Side-chain changes in a nanobody against ribosomal protein bL21

The target was bacterial large ribosomal subunit protein bL21: MYAIVESGGKQYKVQEGELFRVELLKSEEGSTLDISDVLAVVDGDNFKFGTPRVEGAKVVCSVLKHDKAKKILVFKYKPKKNYRRKQGHRQPYTLLKVEKIEA

The starting binder was this nanobody: EVQLVESGGGLVQPGGSLRLSCAASGYTISRLMTGWYRQAPGKGREFVAAITTAGFTLYADSVKGRFTISRDNSKNTVYLQMNSLRAEDTAVYYCAAVDPYSSSEIYWGQGTQVTVSS

Predicted complex (target, then binder):
């Protein structure tokens, strides 16, 4: 069984026991949260197609940690000055573990 | 306003291949989660494959490894490549689509017949 979920404007394909990173959430580390923005659920030959969401479906997750992604360089361009500027950026994220897909 | 037109069905021998097309009009296919369903005589409509707006592909276990769903945004079309066809794949195949962000309605095509027979 797997699901397509949305969090922070991004889609994720998830299965029970899987770890995945989402846009930073406010939930406390060690807590449990439900993702109810479920676009699709596939269970063998069974499929639920969201219109726009799969009603009654949720993905139960454990909040493992909040952290920042590996540093990346971001170029900033200022047209009036005609120069480029490098900036370090580390994207904040929440690491979740899929405990259960309820559909 | 959204119209989905399936094509590519027909009669094929077991072990053969077909490619189904689902051409969309009145909507940009890349904004749709699009899928294929099939209905054999006397049975309910069952899921085959889907592709999300982000490009994730989803398959029923019965077709995994034999069927491939894909999308060509330049032709506003979704394809289902069906390989290693079996008699149990015989059905009317329907294209279905939904805008997962703004639509509460599933759009359906009229279906195309696939018959797998010796």
């Amino acid at each position: 069984m797997y699901a397509i979920v949305e969090s922070g404007g991004k889609q994720y394909k998830v299965q029970e026991g899987e770890l995945f990173r989402v846009e930073l959430l406010k939930s406390e580390e060690g807590s449990t949260l439900d993702i109810s923005d479920v676009l699709a659920v596939v269970d063998g030959d069974n499929f639920k197609f969201g219109t726009p969401r799969v009603e009654g479906a949720k993905v139960v997750c454990s909040v493992l940690k909040h952290d920042k992604a590996k540093k990346i360089l971001v170029f900033k361009y200022k047209p009036k000055k005609n120069y480029r500027r490098k900036q370090g950026h580390r994207q904040p994220y929440t690491l979740l573990k899929v405990e259960k897909i309820e559909a | 306003e959204v119209q989905l037109v399936e094509s590519g069905g027909g009669l094929v021998q077991p072990g053969g291949s077909l490619r189904l097309s689902c051409a969309a009009s009145g909507y940009t296919i890349s904004r749709l989660m699009t899928g294929w369903y099939r209905q054999a005589p006397g049975k309910g409509r069952e899921f085959v494959a889907a592709i999300t707006t982000a490009g994730f592909t989803l398959y029923a276990d019965s077709v995994k490894g034999r069927f491939t769903i894909s999308r060509d945004n330049s032709k506003n079309t979704v394809y289902l490549q069906m390989n290693s066809l079996r008699a149990e794949d015989t059905a009317v195949y329907y294209c279905a689509a939904v805008d997962p962000y703004s639509s509460s309605e599933i759009y359906w095509g009229q279906g195309t017949q696939v018959t797998v027979s010796s």

The site lay mostly on target strands, where Y2, I4, L39, V42, F47 and F49 offered hydrophobic surface and E6, Q11 and K13 offered polar groups. Target loops added G44, D45 and G50 to P52. The nanobody engaged it through its binding loops, chiefly CDR2 and CDR3, and nearby framework. Numbering is sequential along each chain, not by an antibody scheme, and every substitution was in the binder. All structures and binding effects came from computation, not measurement.

The first mutant, T52A/L58M, altered CDR2. Binder T52 had rested on target I4 and hydrogen-bonded to Q11, while binder L58 lay against target Y2, I4, V42 and F47. The result was a large predicted gain, and this became the working design, the basis for further changes and comparisons. M58 kept leucine's partners, A52 only grazed target Q11, and the backbone of binder A54 gained a hydrogen bond to that glutamine. A smaller residue at 52 may have let the loop settle, or flexible methionine may have fitted better; their effects were not separated.

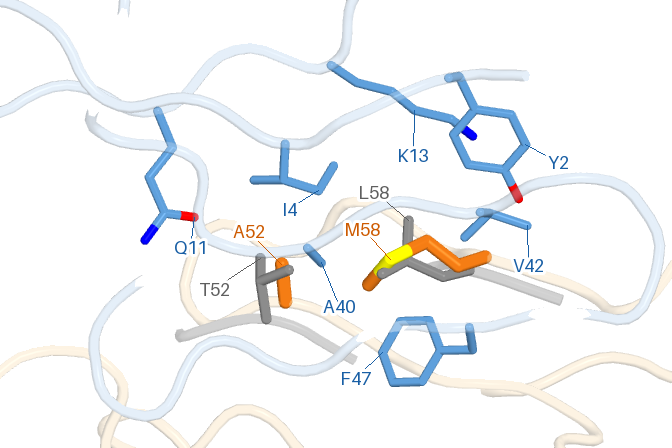
T52A/L58M near target Y2, I4, Q11, V42 and F47, with old side chains gray, new ones orange and target residues blue. Dashes in these pictures mark polar contacts in a single prediction; the text counts only contacts that most of the models share.

In CDR3, P100I replaced a proline that only brushed target L39 and P52. It was predicted to boost binding and was kept. I100 nestled against target L39, G50 and P52, while binder Y101 gained contact with target P52 and lost a hydrogen bond to Q11. Isoleucine probably covered a nonpolar patch that proline had left exposed.

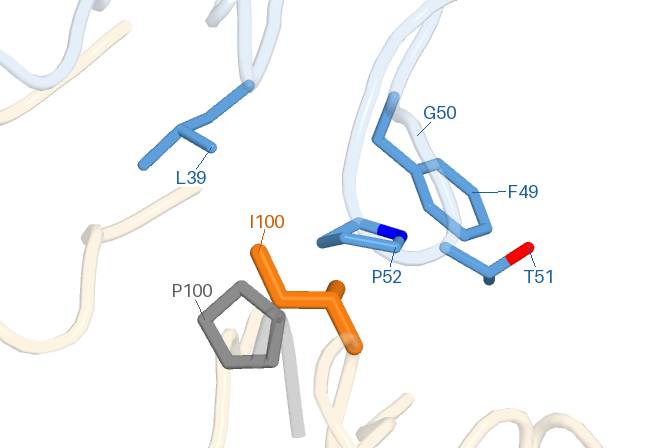
P100I beside target L39, G50 and P52.

A50K/V98L/I100L changed binder A50, which touched target F47, binder V98, which touched target F49, and the new I100 on that patch. The combination was computed to be strongly unfavorable. No reliable binding pose emerged, so new contacts could not be read. Burying a charged lysine against an aromatic ring was a plausible cause, though either leucine could have contributed.

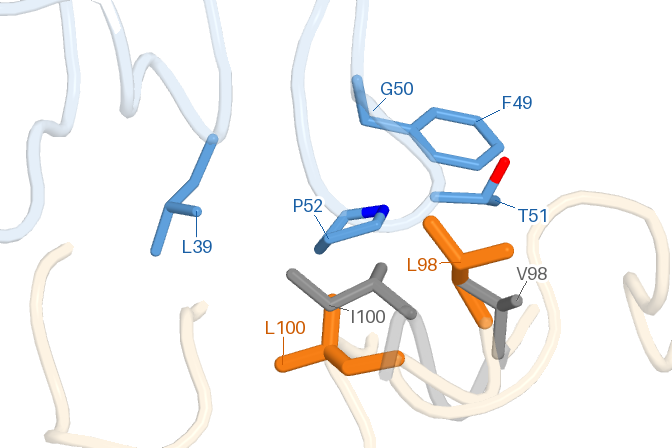
V98L and I100L, overlaid on the working design's pose, near target L39, F49 and P52.

M58I/I100Y exchanged the methionine lying on target Y2, I4, V42 and F47 and the isoleucine on target L39, G50 and P52. A large predicted loss followed, and the binder could not be placed with confidence. Branching near the backbone at 58 or a bulky ring at 100 may have spoiled the fit.

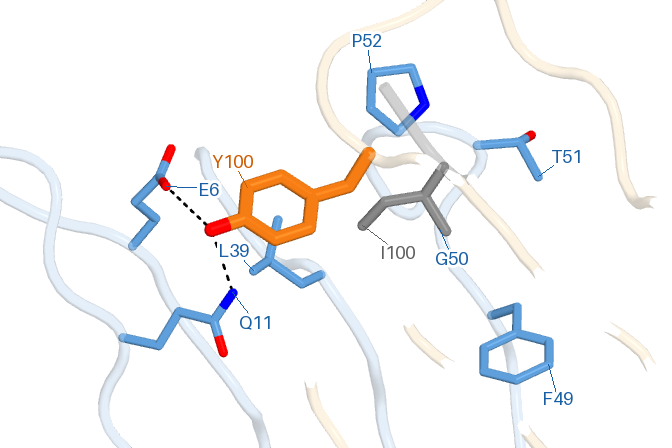
I100Y with target L39, G50 and P52.

Next came A52S/F56L/I106V. Binder A52 had skimmed target I4 and Q11, binder F56 had covered target I4, Q11, Y12 and K13, and I106 in CDR3 had met target F49. This mutant was computed to be favorable and became the working design. S52 hydrogen-bonded to target Q11, L56 kept all the ring's partners except K13, and V106 stayed on target F49. Binder A54 lost its backbone bond, and binder M33 and M58 eased off target F49 and F47, respectively. Serine may have helped by supplying a hydroxyl with little bulk, but the credit belonged to the set.

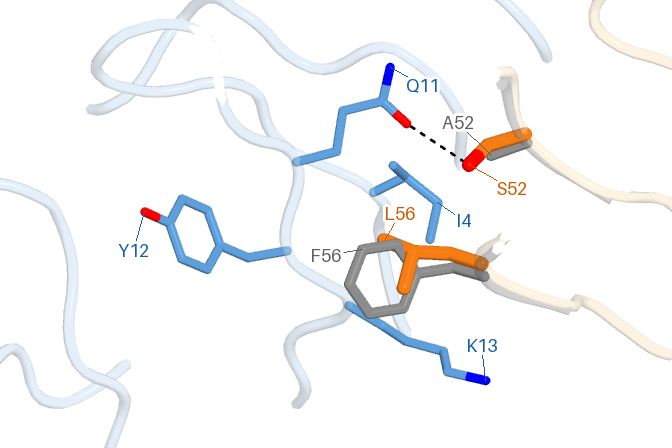
A52S and F56L beside target I4, Q11, Y12 and K13.

V106L lengthened a side chain resting on target F49. It was predicted to diminish binding. L106 reached target T51 as well, and binder M33 and Y37 gained contacts, but binder I100 left target G50 and P52, and binder F47 left target V42. Accommodating leucine apparently disturbed more useful packing elsewhere.

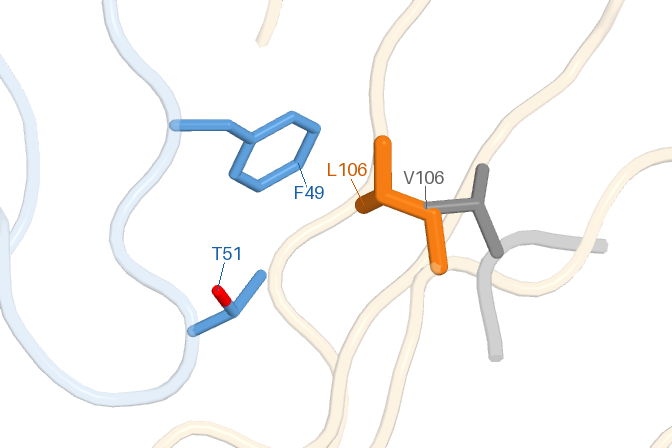
V106L next to target F49 and T51.

Y101H replaced the CDR3 tyrosine that hydrogen-bonded to target E6 and leaned on both E6 and P52. This brought a predicted loss. Histidine made only glancing contact with either, and binder I100 slipped off target P52. The shorter ring probably could not span the distance to the glutamate as tyrosine's hydroxyl had.

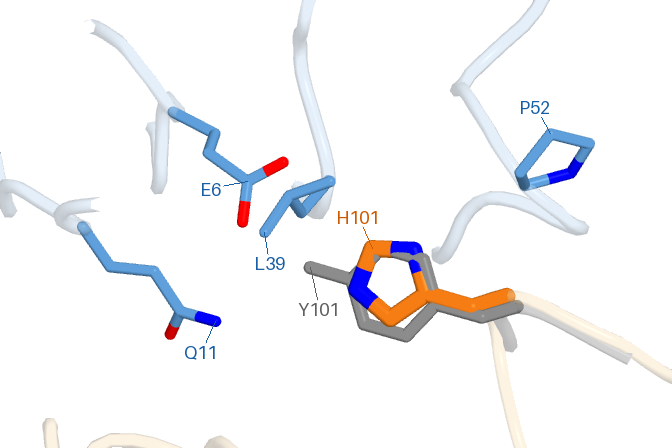
Y101H near target E6 and P52.

I100A trimmed the side chain covering target L39, G50 and P52 to a methyl group. The change was computed to be unfavorable. A100 scarcely reached target P52, and binder Y101 lost its own contact there. This suggested that isoleucine both filled the patch and helped position its neighbor.

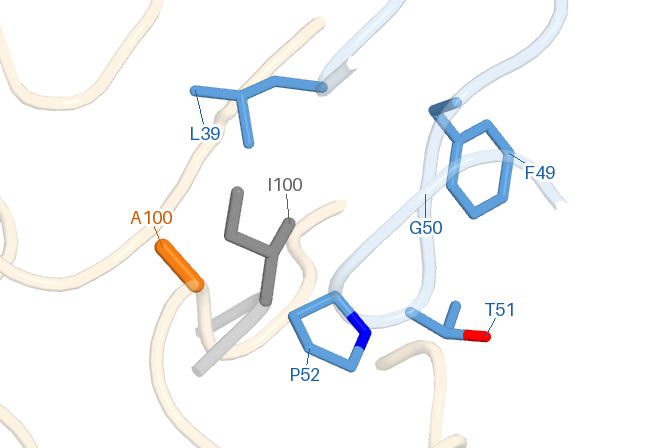
I100A facing target L39, G50 and P52.

T53E/I100V altered a CDR2 threonine hydrogen-bonded to target Q11, along with the isoleucine on the target's L39 patch. The predicted loss was large. E53 still bonded to target Q11, whereas V100 gave up the packing and made a backbone hydrogen bond to target R53. Valine may have been too short, and glutamate's size or charge may have added a cost.

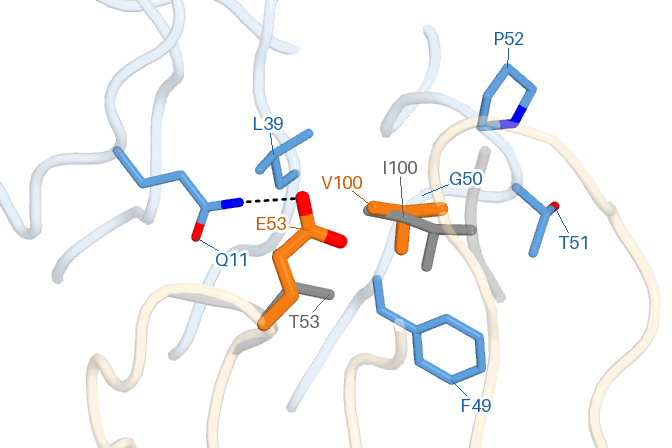
T53E/I100V with target Q11, L39, G50 and P52.

L56F/M58L/I100P restored three starting residues. Binder L56 had contacted target I4, Q11 and Y12; M58 had met target Y2, I4 and V42; and I100 had covered the target's L39 patch. The mutant was predicted to diminish binding sharply. F56 and L58 actually touched more of the target, but P100 traded the patch for a backbone bond to target R53, and binder Y101 left target P52. Since P100I alone had been favorable, proline probably explained part of the loss.

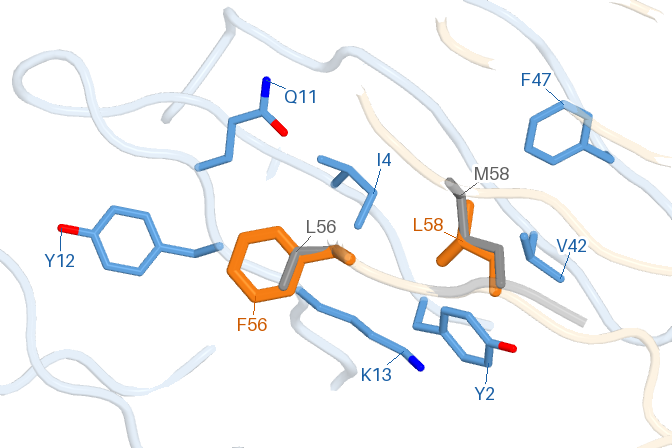
L56F and M58L among target Y2, I4, Y12, K13, V42 and F47.

S52D put a carboxylate where serine had hydrogen-bonded to target Q11. It was computed to be highly unfavorable, leaving no trustworthy pose. Aspartate is larger than serine and costly to strip of water, which likely suited it poorly to a close space beside target I4.

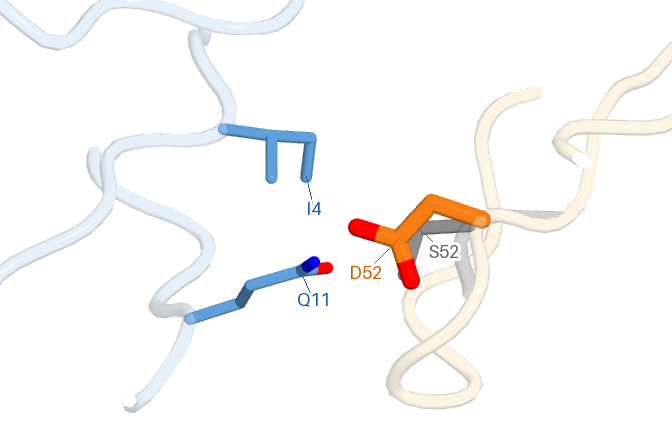
S52D, overlaid on the working design's pose, beside target I4 and Q11.

S52D/L56M/T57N combined that substitution with changes to L56, which lay on target I4, Q11 and Y12, and binder T57, which made a backbone hydrogen bond to target K13. Again there was a large predicted loss and no dependable pose. Aspartate alone had been enough for that, so little could be learned about the other two.

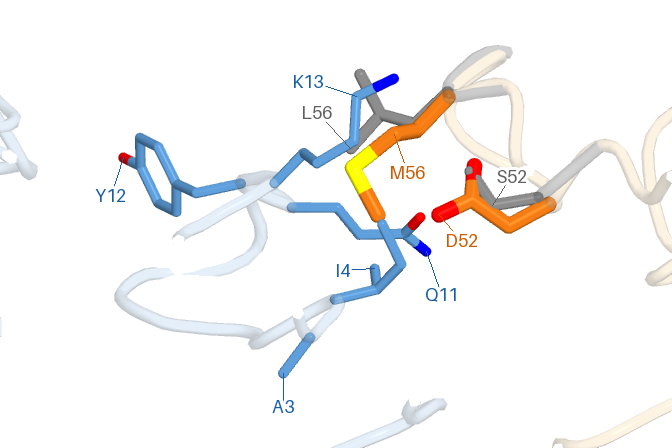
S52D and L56M, overlaid on the working design's pose, near target I4, Q11, Y12 and K13.

Y101F/S103V removed the tyrosine hydroxyl facing target E6 and replaced a serine that just reached target T51. The pair was predicted to diminish binding. Neither new residue held a steady contact, and binder I100 came off its patch. As with histidine, losing the bond to target E6 may have loosened CDR3, although valine's share was unknown.

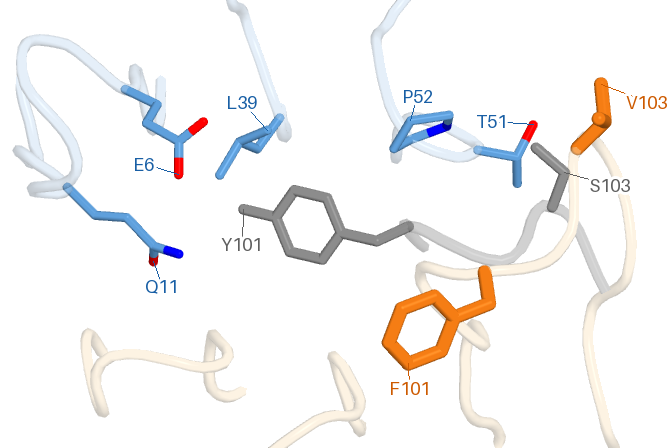
Y101F/S103V near target E6, T51 and P52.

S52L/T57Q replaced the CDR2 serine bonded to target Q11 and the threonine with a backbone link to target K13. The predicted loss was severe, and the binder's placement was too uncertain to show new contacts. Leucine may have crowded a space suited to small residues, as aspartate seemed to, but a role for glutamine could not be excluded.

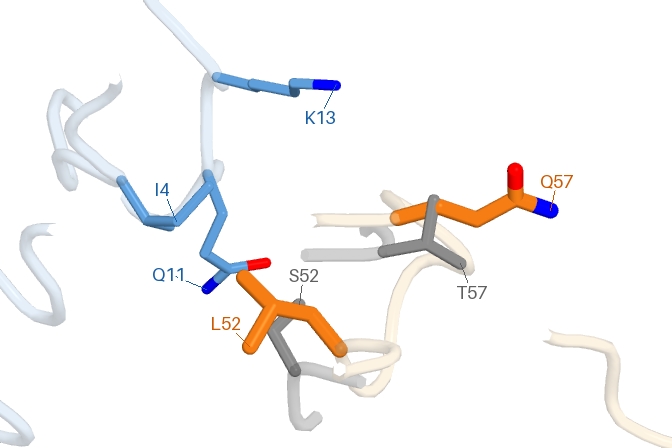
S52L/T57Q with target I4, Q11 and K13.

T57S/I100S placed serines at the backbone link to target K13 and over target L39, G50 and P52. The outcome was a predicted loss. S57 preserved the link, but S100 hardly reached the patch, and binder Y101 lost its bond to target E6 and its contact with P52. The resemblance to I100A pointed to position 100 as the likelier cause.

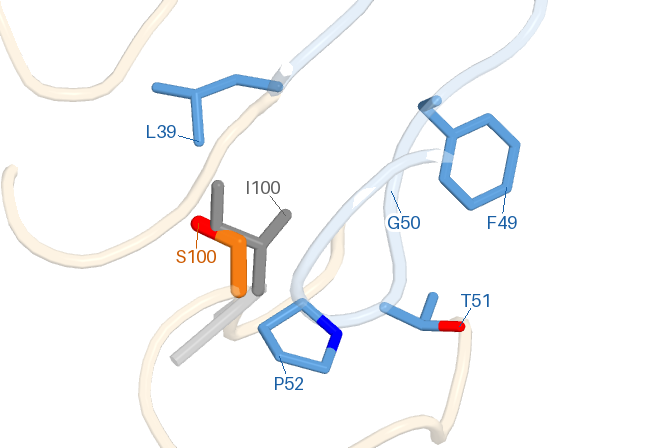
I100S opposite target L39, G50 and P52.

T53S took a methyl group from the threonine hydrogen-bonded to target Q11. Predicted binding was essentially unchanged, and the working design kept threonine. Serine made the same bond, suggesting that the methyl added little.

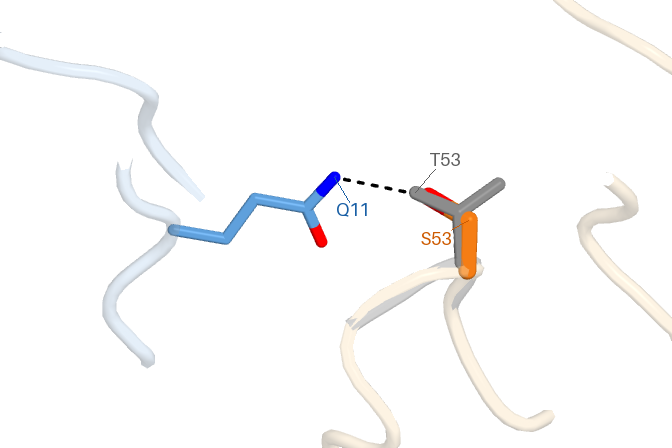
T53S next to target Q11.

M33Y/T53N/I100D changed a CDR1 methionine that lightly met target L39, A40, F47 and F49, the threonine bonded to target Q11, and the isoleucine on the L39 patch. It was computed to be very unfavorable. Y33 only skimmed the target, N53 kept the bond, and D100 merely grazed target P52, while binder Y101 lost its bond to target E6 and its hold on P52. A charge over nonpolar surface was a likely cost, though the three effects could not be separated.

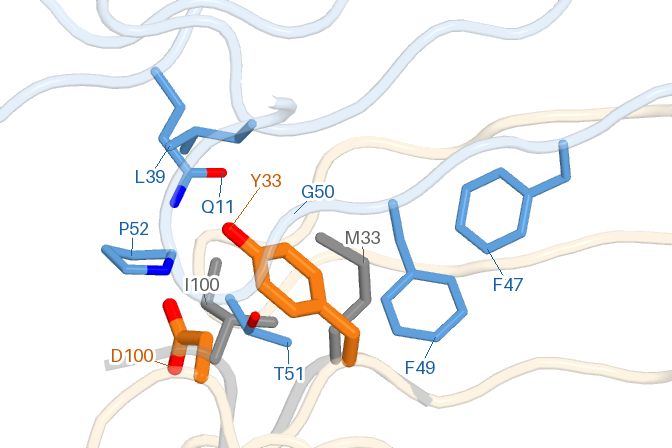
M33Y and I100D among target Q11, L39, F49, G50 and P52.

T53W put an indole ring in place of the hydroxyl bonded to target Q11. It was predicted to diminish binding greatly. Tryptophan lay against target Q11 and L39 but made no hydrogen bond. The added packing apparently could not repay the missing bond or the cost of fitting in so much bulk.

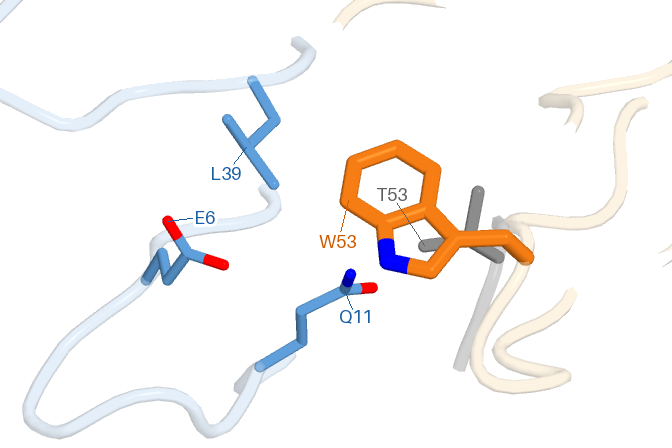
T53W near target E6, Q11 and L39.

The best design overall came from the fifth mutant and carried T52S/F56L/L58M/P100I/I106V relative to the start. It showed a large predicted gain over the starting nanobody, with a confidently modelled interface.

Its sequence was: EVQLVESGGGLVQPGGSLRLSCAASGYTISRLMTGWYRQAPGKGREFVAAISTAGLTMYADSVKGRFTISRDNSKNTVYLQMNSLRAEDTAVYYCAAVDIYSSSEVYWGQGTQVTVSS

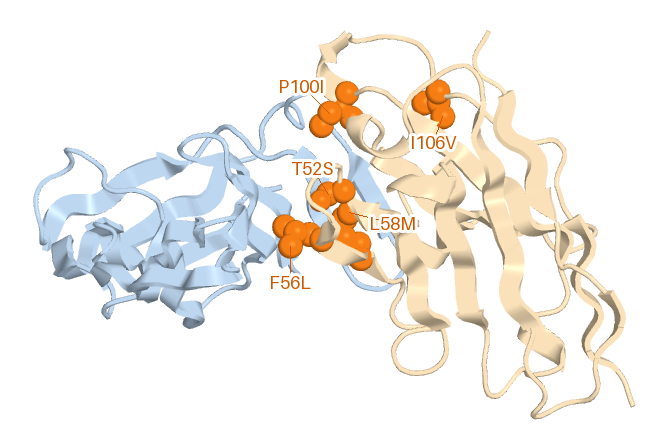
The whole final complex, with the target pale blue, the binder pale orange and side chains that differ from the start as orange spheres.

The predictions favored a binder anchored by both CDR2 and CDR3. In CDR2, that meant small hydroxyl side chains facing target Q11, with serine at 52 and threonine or serine at 53. Beside them, binder L56 and M58 covered the nonpolar surface around target I4, though neither was tested alone. Backbone bonds from binder T57 and Y59 to target K13 and Y2, and framework contacts with target V42, G44, D45 and F47, completed that side. In CDR3, the predictions preferred isoleucine at 100 over target L39, G50 and P52, tyrosine at 101 to reach target E6, and valine rather than leucine at 106 against target F49. They argued against charge or bulk at 52, tryptophan at 53, small or polar residues or proline at 100, and substitutions that added local contacts while pulling I100 and Y101 away from their partners.